Student: What is the target, and where does the antibody sit on it?

Tutor: It is a DNA-binding helix-turn-helix (HTH) domain-containing protein from unclassified Candidatus Rokubacteria. The site spans arginine-rich helices and the proline-rich loop that follows them.

Student: The target sequence is: MTSTPSTAPVSPAPTPVASQTAGYHGAVSEFKRRLIESTLHQARGNRTHAARALGLQRTYLLRLIRDLGVAAPPPPQRRRRSAA

The starting antibody Fv is: VH: EVQLVQSGAEVKKPGESLKISCKGSGYTKTRPIIGWVRQMPGKGLEWMGIIYISQSDTRYSPSFQGQVTISADKSITTAYLQWSSLKASDTAMYYCARAKVVRGIIGFDLWGQGTLVTVSS VL: DIVMTQTPLSSPVTLGQPASISCRSSQSLLNDYDINQLSWLQQRPGQPPRLLIYEASKRDSGVPDRFSGSGAGTDFTLKISRVEAEDVGVYYCMQSVSWPYTFGGGTKVEIK

Structure prediction before any mutation:
């Protein structure tokens, strides 16, 4: 089933869903997203633990989460010595 | 039109079990994150827990851990909130809500209409 | 848990006048991207909550521009520049920086 909006641009088609399933780069991005998502759930949202498990710098993992649109679980609650 | 449609109001007795539902309508299959919120009569909002439906990963707020079960059916994109033995103090309005995801969860932008649960002798 | 404290508890306002609601958190709400993970919700009488503001200052789709959010870290404010009859209800702040997520106690806005 093809879906092409009549208002789509002549050159690059940023909305056509066909580009989401095509090619090497789409497949790699989907794999990265799934791997990061699964790792974050196993780490219960701890970004430091997930980064270590993936062999990545924490800041690079944070960028990947943003750029790939990863549905990341919330970070765990930190223990603190003060209260409001 | 995208909606979260909750199951209807319930009148129960203490000790009975209950399972209420929250189903997305008007959207295609995705990986929704659904939270459950309690509002006791005349009171504010309290997070009970969230579930990542695609991962079957559930988080409970500490005061609700062990008090309820949050689950989902991926095939029909439905989340559930369940009690094995209701108490009178469970009388409340229960809302489900869908997470708004940009770089993680940044808020909850879609809310169900609520399910009123009344537990009385 | 991060404690969210709202003031005032009740805000009677004359139609067309501004309203201001404060929310203070027991810990910073800045996330790893230096963005405040603070939302404002509106609950009209008899209705479910509705998202107004996310990330402290961004209006959700369809929210009138008379609603604005500001603040950073631990101190946040929701302002309604000119209160309308439809703005009656209870307003909640909510943090989503760490689990468990928590709400403020609510502020009732009503027309006097």

How should I read the results?

Tutor: Every structure and outcome here is computed, and none has been confirmed by experiment. Binder residues are called heavy or light, and numbering is sequential along each chain. Each design is made from the running best and compared with it.

Student: Would ordering heavy Y52E give me a better binder than I have now?

Tutor: No, a far worse one is predicted. Heavy Y52, in CDR-H2, lies against target H41, A72, P73 and P74 and hydrogen-bonds to the backbone of target A72. With glutamate, the binder cannot be placed reliably. A charged side chain is probably a poor replacement for a broad ring on this largely nonpolar patch.

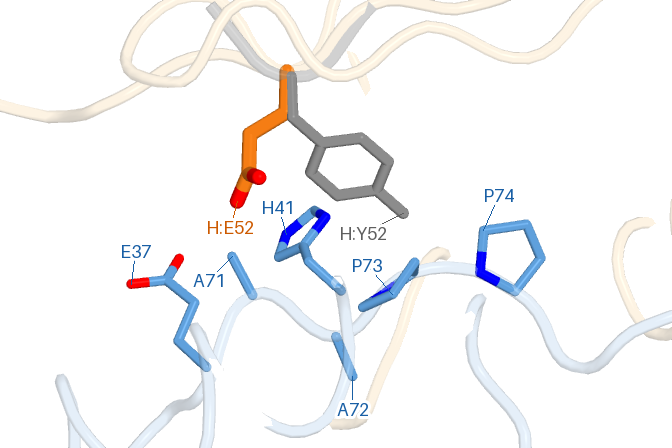
Heavy Y52E is laid onto the earlier pose, with the old side chain gray, the new one orange, and target residues including H41 and A72 to P74 blue. Dashes in these pictures mark polar contacts in a single prediction; some don't hold up in repeat predictions, and the text doesn't count them.

Student: Say what heavy V101F does to the interaction with the target.

Tutor: Nothing notable; the predicted interaction holds. Heavy V101, in CDR-H3, touches target A71, and phenylalanine reaches target V70 as well. However, the pose shifts and heavy R59 no longer rests against target R44, so gain and loss may cancel. Valine stays.

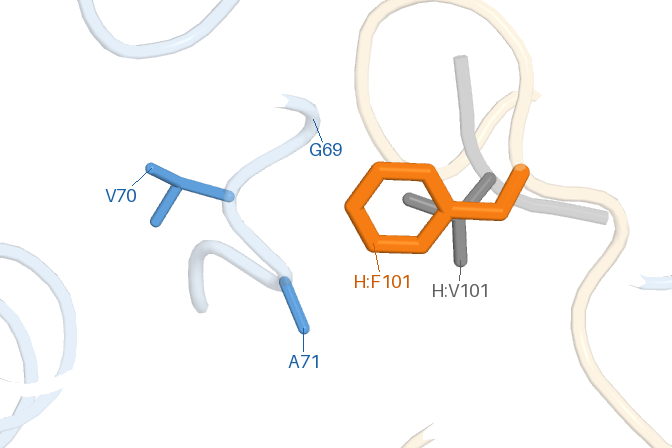
Heavy V101F is shown by target G69, V70 and A71, with the old binder laid onto the new pose.

Student: After heavy R31H, does binding go down?

Tutor: No, it is predicted to stay level. Heavy R31, in CDR-H1, forms a salt bridge with target E37 but also sits near the positive target R33. Histidine makes no lasting contact, so it plausibly gives up an attraction and a repulsion together. Arginine stays.

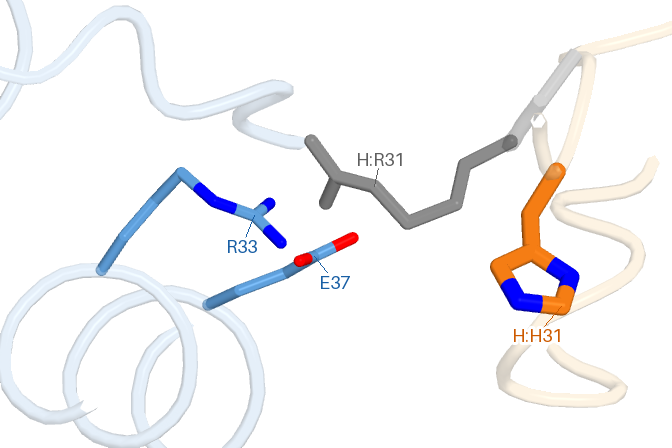
Heavy R31H is shown with target R33 and E37.

Student: Does heavy Y52L represent an improvement in binding?

Tutor: No, a large predicted regression. Leucine is hydrophobic, but it lacks the flat ring that meets target H41 and the prolines, and it has no hydroxyl to offer the backbone of target A72. No dependable pose emerges, which suggests that hydrophobicity alone is not enough here.

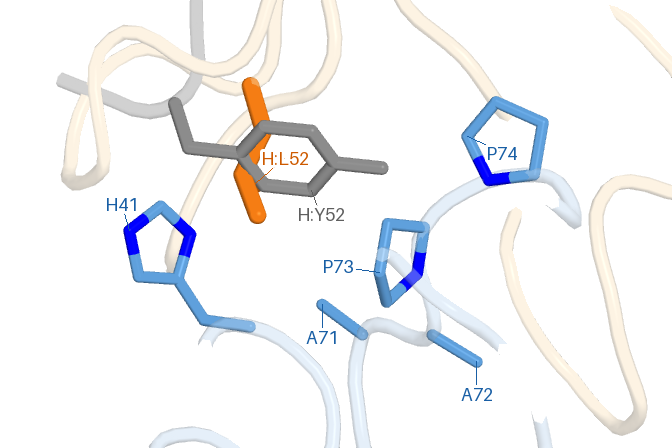
Heavy Y52L is shown with target H41 and A71 to P74.

Student: How should light W99E be ranked against the running best?

Tutor: Far above it in predicted binding, so this substitution is carried forward. Both tryptophan and glutamate at this CDR-L3 position touch target P74. Elsewhere, heavy R59 gives up its packing and backbone hydrogen bond with target R44 and meets target P73. A negative charge may suit this arginine-rich target, or losing bulk may let the loop settle. No salt bridge to the glutamate appears, though, so the contacts leave the cause open.

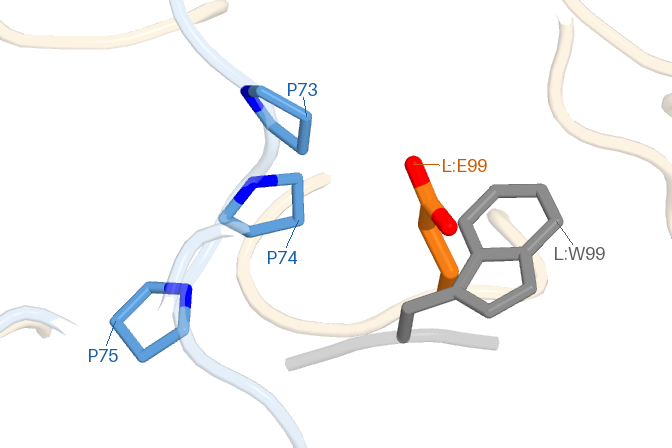
Light W99E is shown with target P73, P74 and P75.

Student: Would ordering heavy Q55H give me a better binder?

Tutor: No, the prediction is a worse binder. Heavy Q55, in CDR-H2, rests against target H41. Histidine keeps that contact, adds a hydrogen bond to it and reaches target E37, while heavy I33 meets target A71. These gains do not explain the decline, and they show that added contacts need not mean a better fit.

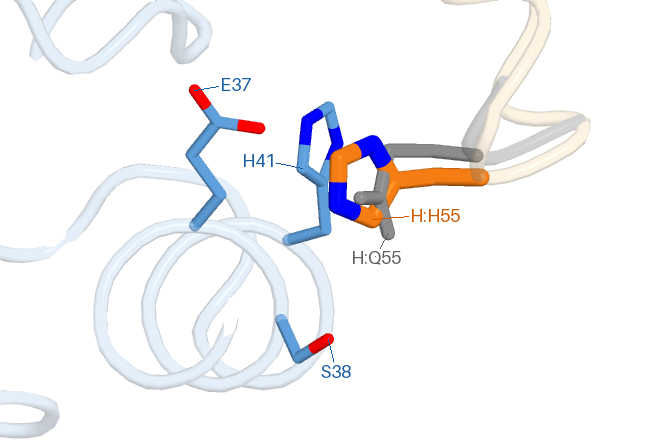
Heavy Q55H is shown with target E37, S38 and H41.

Student: What does light Y33I do to the interaction?

Tutor: Little; the modelled interaction is about as strong. Light Y33, in CDR-L1, lies against target L62 and R66 and hydrogen-bonds to the backbone of that leucine. Isoleucine keeps only the packing. Light D32 switches its salt bridge from target R58 to R47, and heavy Y52 loses its hydrogen bond to target A72. Packing may be what matters most at light 33, but with no gain, tyrosine stays.

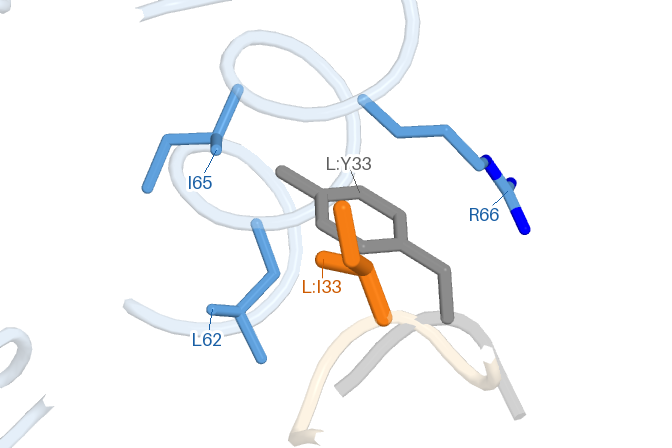
Light Y33I is shown by target L62, I65 and R66, with the old binder laid onto the new pose.

Student: Does binding drop after light E99V?

Tutor: Yes, predicted binding drops sharply. Light E99 sits against target P74, whereas the valine design has no trustworthy placement. Valine is also much smaller than tryptophan, so removing bulk seems insufficient to explain glutamate's advantage.

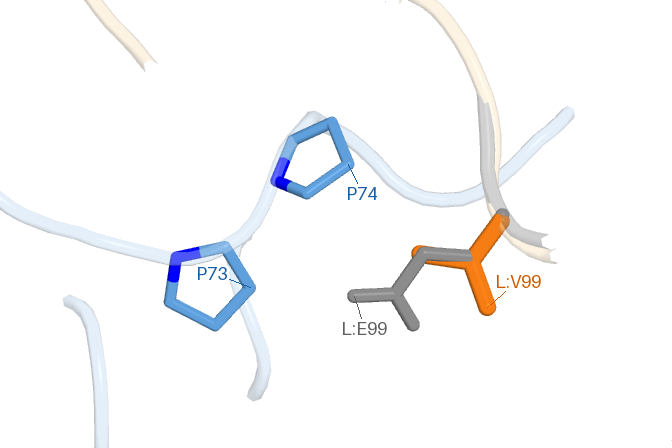
Light E99V is laid onto the earlier pose beside target P73 and P74.

Student: Is heavy Q55L an improvement?

Tutor: No, it is computed to be a large regression. Glutamine contacts target H41, but with leucine the pose is too uncertain to read contacts from. Since histidine also falls short, I infer that this spot prefers a flexible polar amide to either a ring or a branched hydrocarbon.

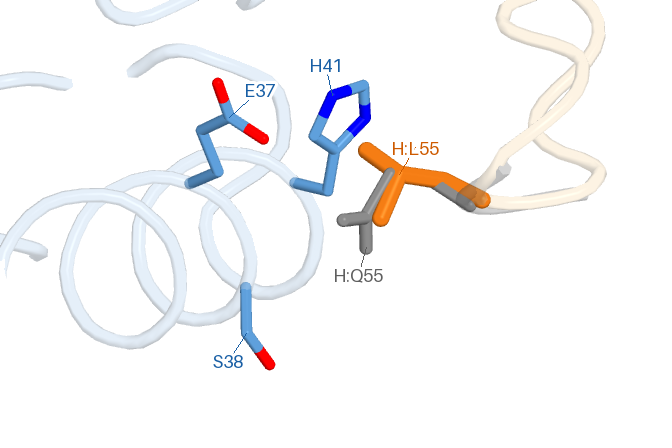
Heavy Q55L is laid onto the earlier pose beside target E37, S38 and H41.

Student: Where does heavy G107A rank against the running best?

Tutor: Above it in predicted binding, so it joins light W99E in the running best. Neither glycine nor alanine at this CDR-H3 position touches the target consistently. Yet heavy R31 gains a hydrogen bond to the backbone of target G69, and heavy V101 now meets that same residue. Alanine restricts backbone motion more than glycine does, so it may help indirectly by steadying the loop.

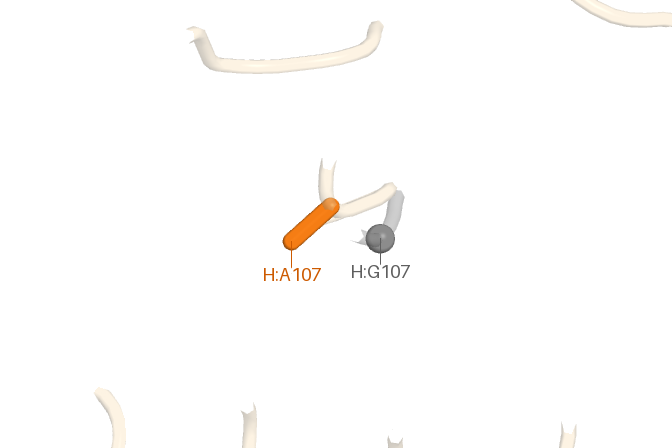
Heavy G107A is shown with the old binder laid onto the new pose and no target residue close enough to draw.

Student: Would I get a better binder by ordering heavy K29E?

Tutor: No, an equivalent one is expected. This CDR-H1 position has no persistent contact with the target as either lysine or glutamate. Adding negative charge just anywhere is apparently not enough, even against a positive target. Lysine stays.

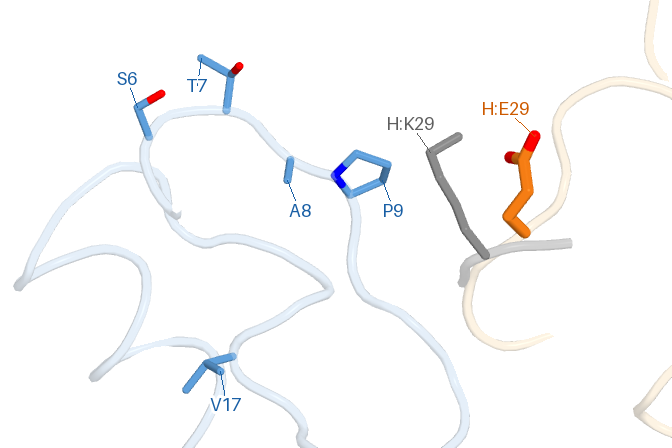
Heavy K29E is shown with target S6 to P9 and V17.

Student: Say what light E99I does to the interaction.

Tutor: It greatly loosens the predicted interaction. Isoleucine touches target P74 as glutamate does, but heavy Y52 loses a contact with target A71, and heavy V101 parts from target G69. As with valine, a branched nonpolar side chain seems unsuitable, even when it reaches the proline.

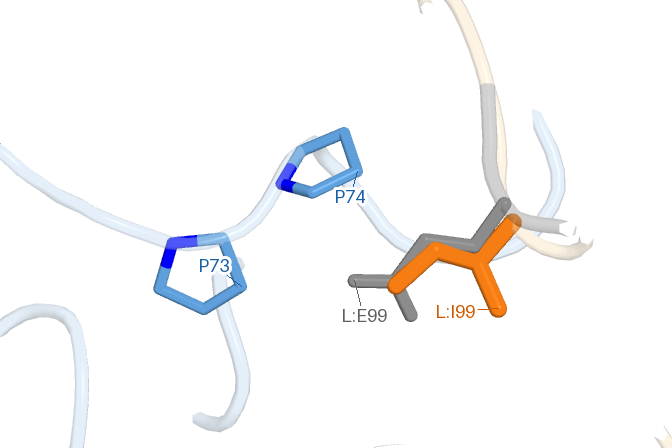
Light E99I is shown with target P73 and P74.

Student: With light I35V, does binding go down?

Tutor: No, computed binding stays level. Neither side chain at this CDR-L1 position holds a contact with the target, so trimming away a carbon probably costs little. The running best is unchanged.

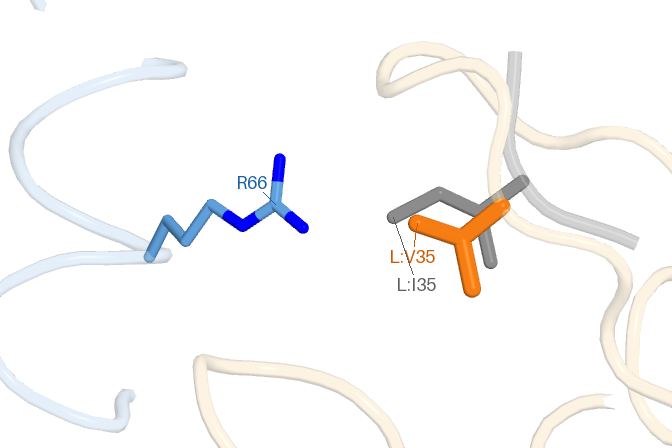
Light I35V is shown with target R66.

Student: Does heavy I105Y improve binding?

Tutor: Yes, it is a predicted improvement, and it is carried forward. Heavy I105, in CDR-H3, has no stable contact with the target, whereas tyrosine reaches target P74 and P75. Aromatic rings often stack well against proline rings, and that gain probably outweighs the lost contact between heavy V101 and target G69.

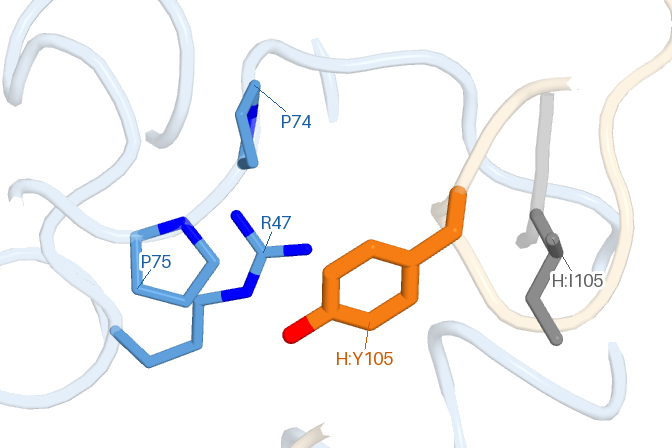
Heavy I105Y is shown with target R47, P74 and P75.

Student: How should light E99W, which restores the starting residue, rank against the running best?

Tutor: Far below it in predicted binding. Where glutamate rests against target P74, tryptophan only grazes target P74 and Q77. Heavy Y52 also loses target A71, and heavy Y105 loses target P74. The large ring may disturb how the target loop sits between the two chains. The preference for glutamate survives the intervening substitutions.

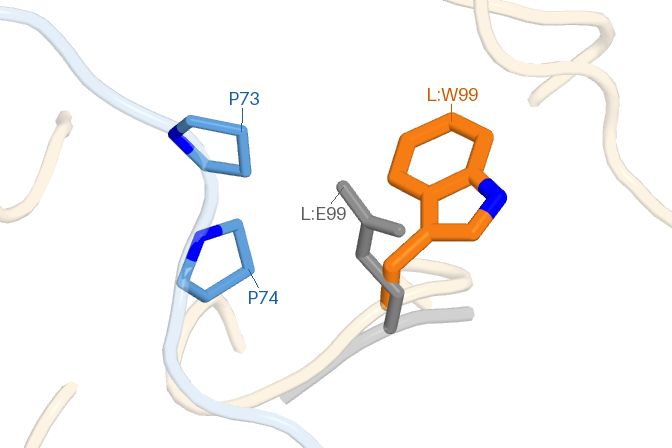
Light E99W is shown with target P73 and P74.

Student: Would ordering heavy Y52Q give me a better binder than I have now?

Tutor: No, a far worse one is expected. In the running best, tyrosine contacts target H41, A71, A72 and P73 and makes its backbone hydrogen bond. Glutamine merely brushes target E37 and A71, and the pose moves. Heavy Q55 loses target H41, and light Y101 loses target P74. Heavy R31 trades its hydrogen bond to target G69 for a salt bridge with target E30, and comes near the positive target R34. Taken with glutamate and leucine, this suggests that tyrosine's ring and hydroxyl anchor the wider interface.

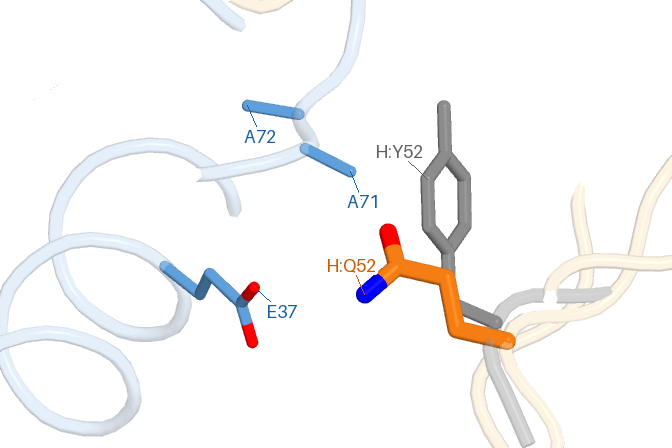
Heavy Y52Q is shown by target E37, A71 and A72, with the old binder laid onto the new pose.

Student: What does light S98Y do to the interaction?

Tutor: Nothing notable; it holds in the prediction. Light S98, in CDR-L3, touches target Q77 and hydrogen-bonds to it. Tyrosine lies against target P76 and Q77 without that bond, and light Y33 loses contact with target R66. It looks like an even trade, so serine stays.

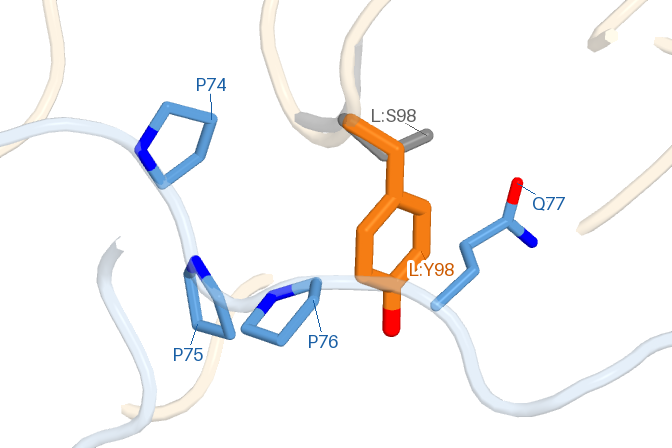
Light S98Y is shown with target P74 to Q77.

Student: Which design is best overall?

Tutor: The one carrying light W99E, heavy G107A and heavy I105Y. It is predicted to bind far better than the start, and its interface is modelled with confidence.

Its sequence is: VH: EVQLVQSGAEVKKPGESLKISCKGSGYTKTRPIIGWVRQMPGKGLEWMGIIYISQSDTRYSPSFQGQVTISADKSITTAYLQWSSLKASDTAMYYCARAKVVRGYIAFDLWGQGTLVTVSS VL: DIVMTQTPLSSPVTLGQPASISCRSSQSLLNDYDINQLSWLQQRPGQPPRLLIYEASKRDSGVPDRFSGSGAGTDFTLKISRVEAEDVGVYYCMQSVSEPYTFGGGTKVEIK

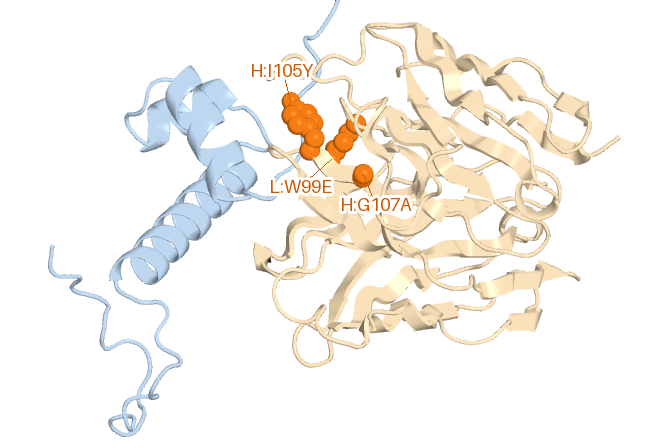
The whole final complex is shown with the target pale blue, the binder pale orange, and the side chains that differ from the start as orange spheres.

Student: What does this target want from a binder?

Tutor: The predictions favor tyrosines along the target loop from A71 to P75. Heavy Y52 spans target H41 and the start of that stretch, heavy Y105 meets target P74 and P75, and light Y101, which is never varied, also touches target P74. They also favor glutamate at light 99 beside that proline, glutamine at heavy 55 against target H41, and alanine over glycine at heavy 107, perhaps for loop shape.

On the helices, heavy D57 hydrogen-bonds to target H41 and light D32 pairs with target R58, though no substitution tests either. Heavy 29, 31 and 101 and light 33, 35 and 98 each tolerate the substitution tried, with no predicted gain.

The predictions argue against glutamate, leucine or glutamine at heavy 52, histidine or leucine at heavy 55, and hydrophobic side chains such as valine, isoleucine or tryptophan at light 99.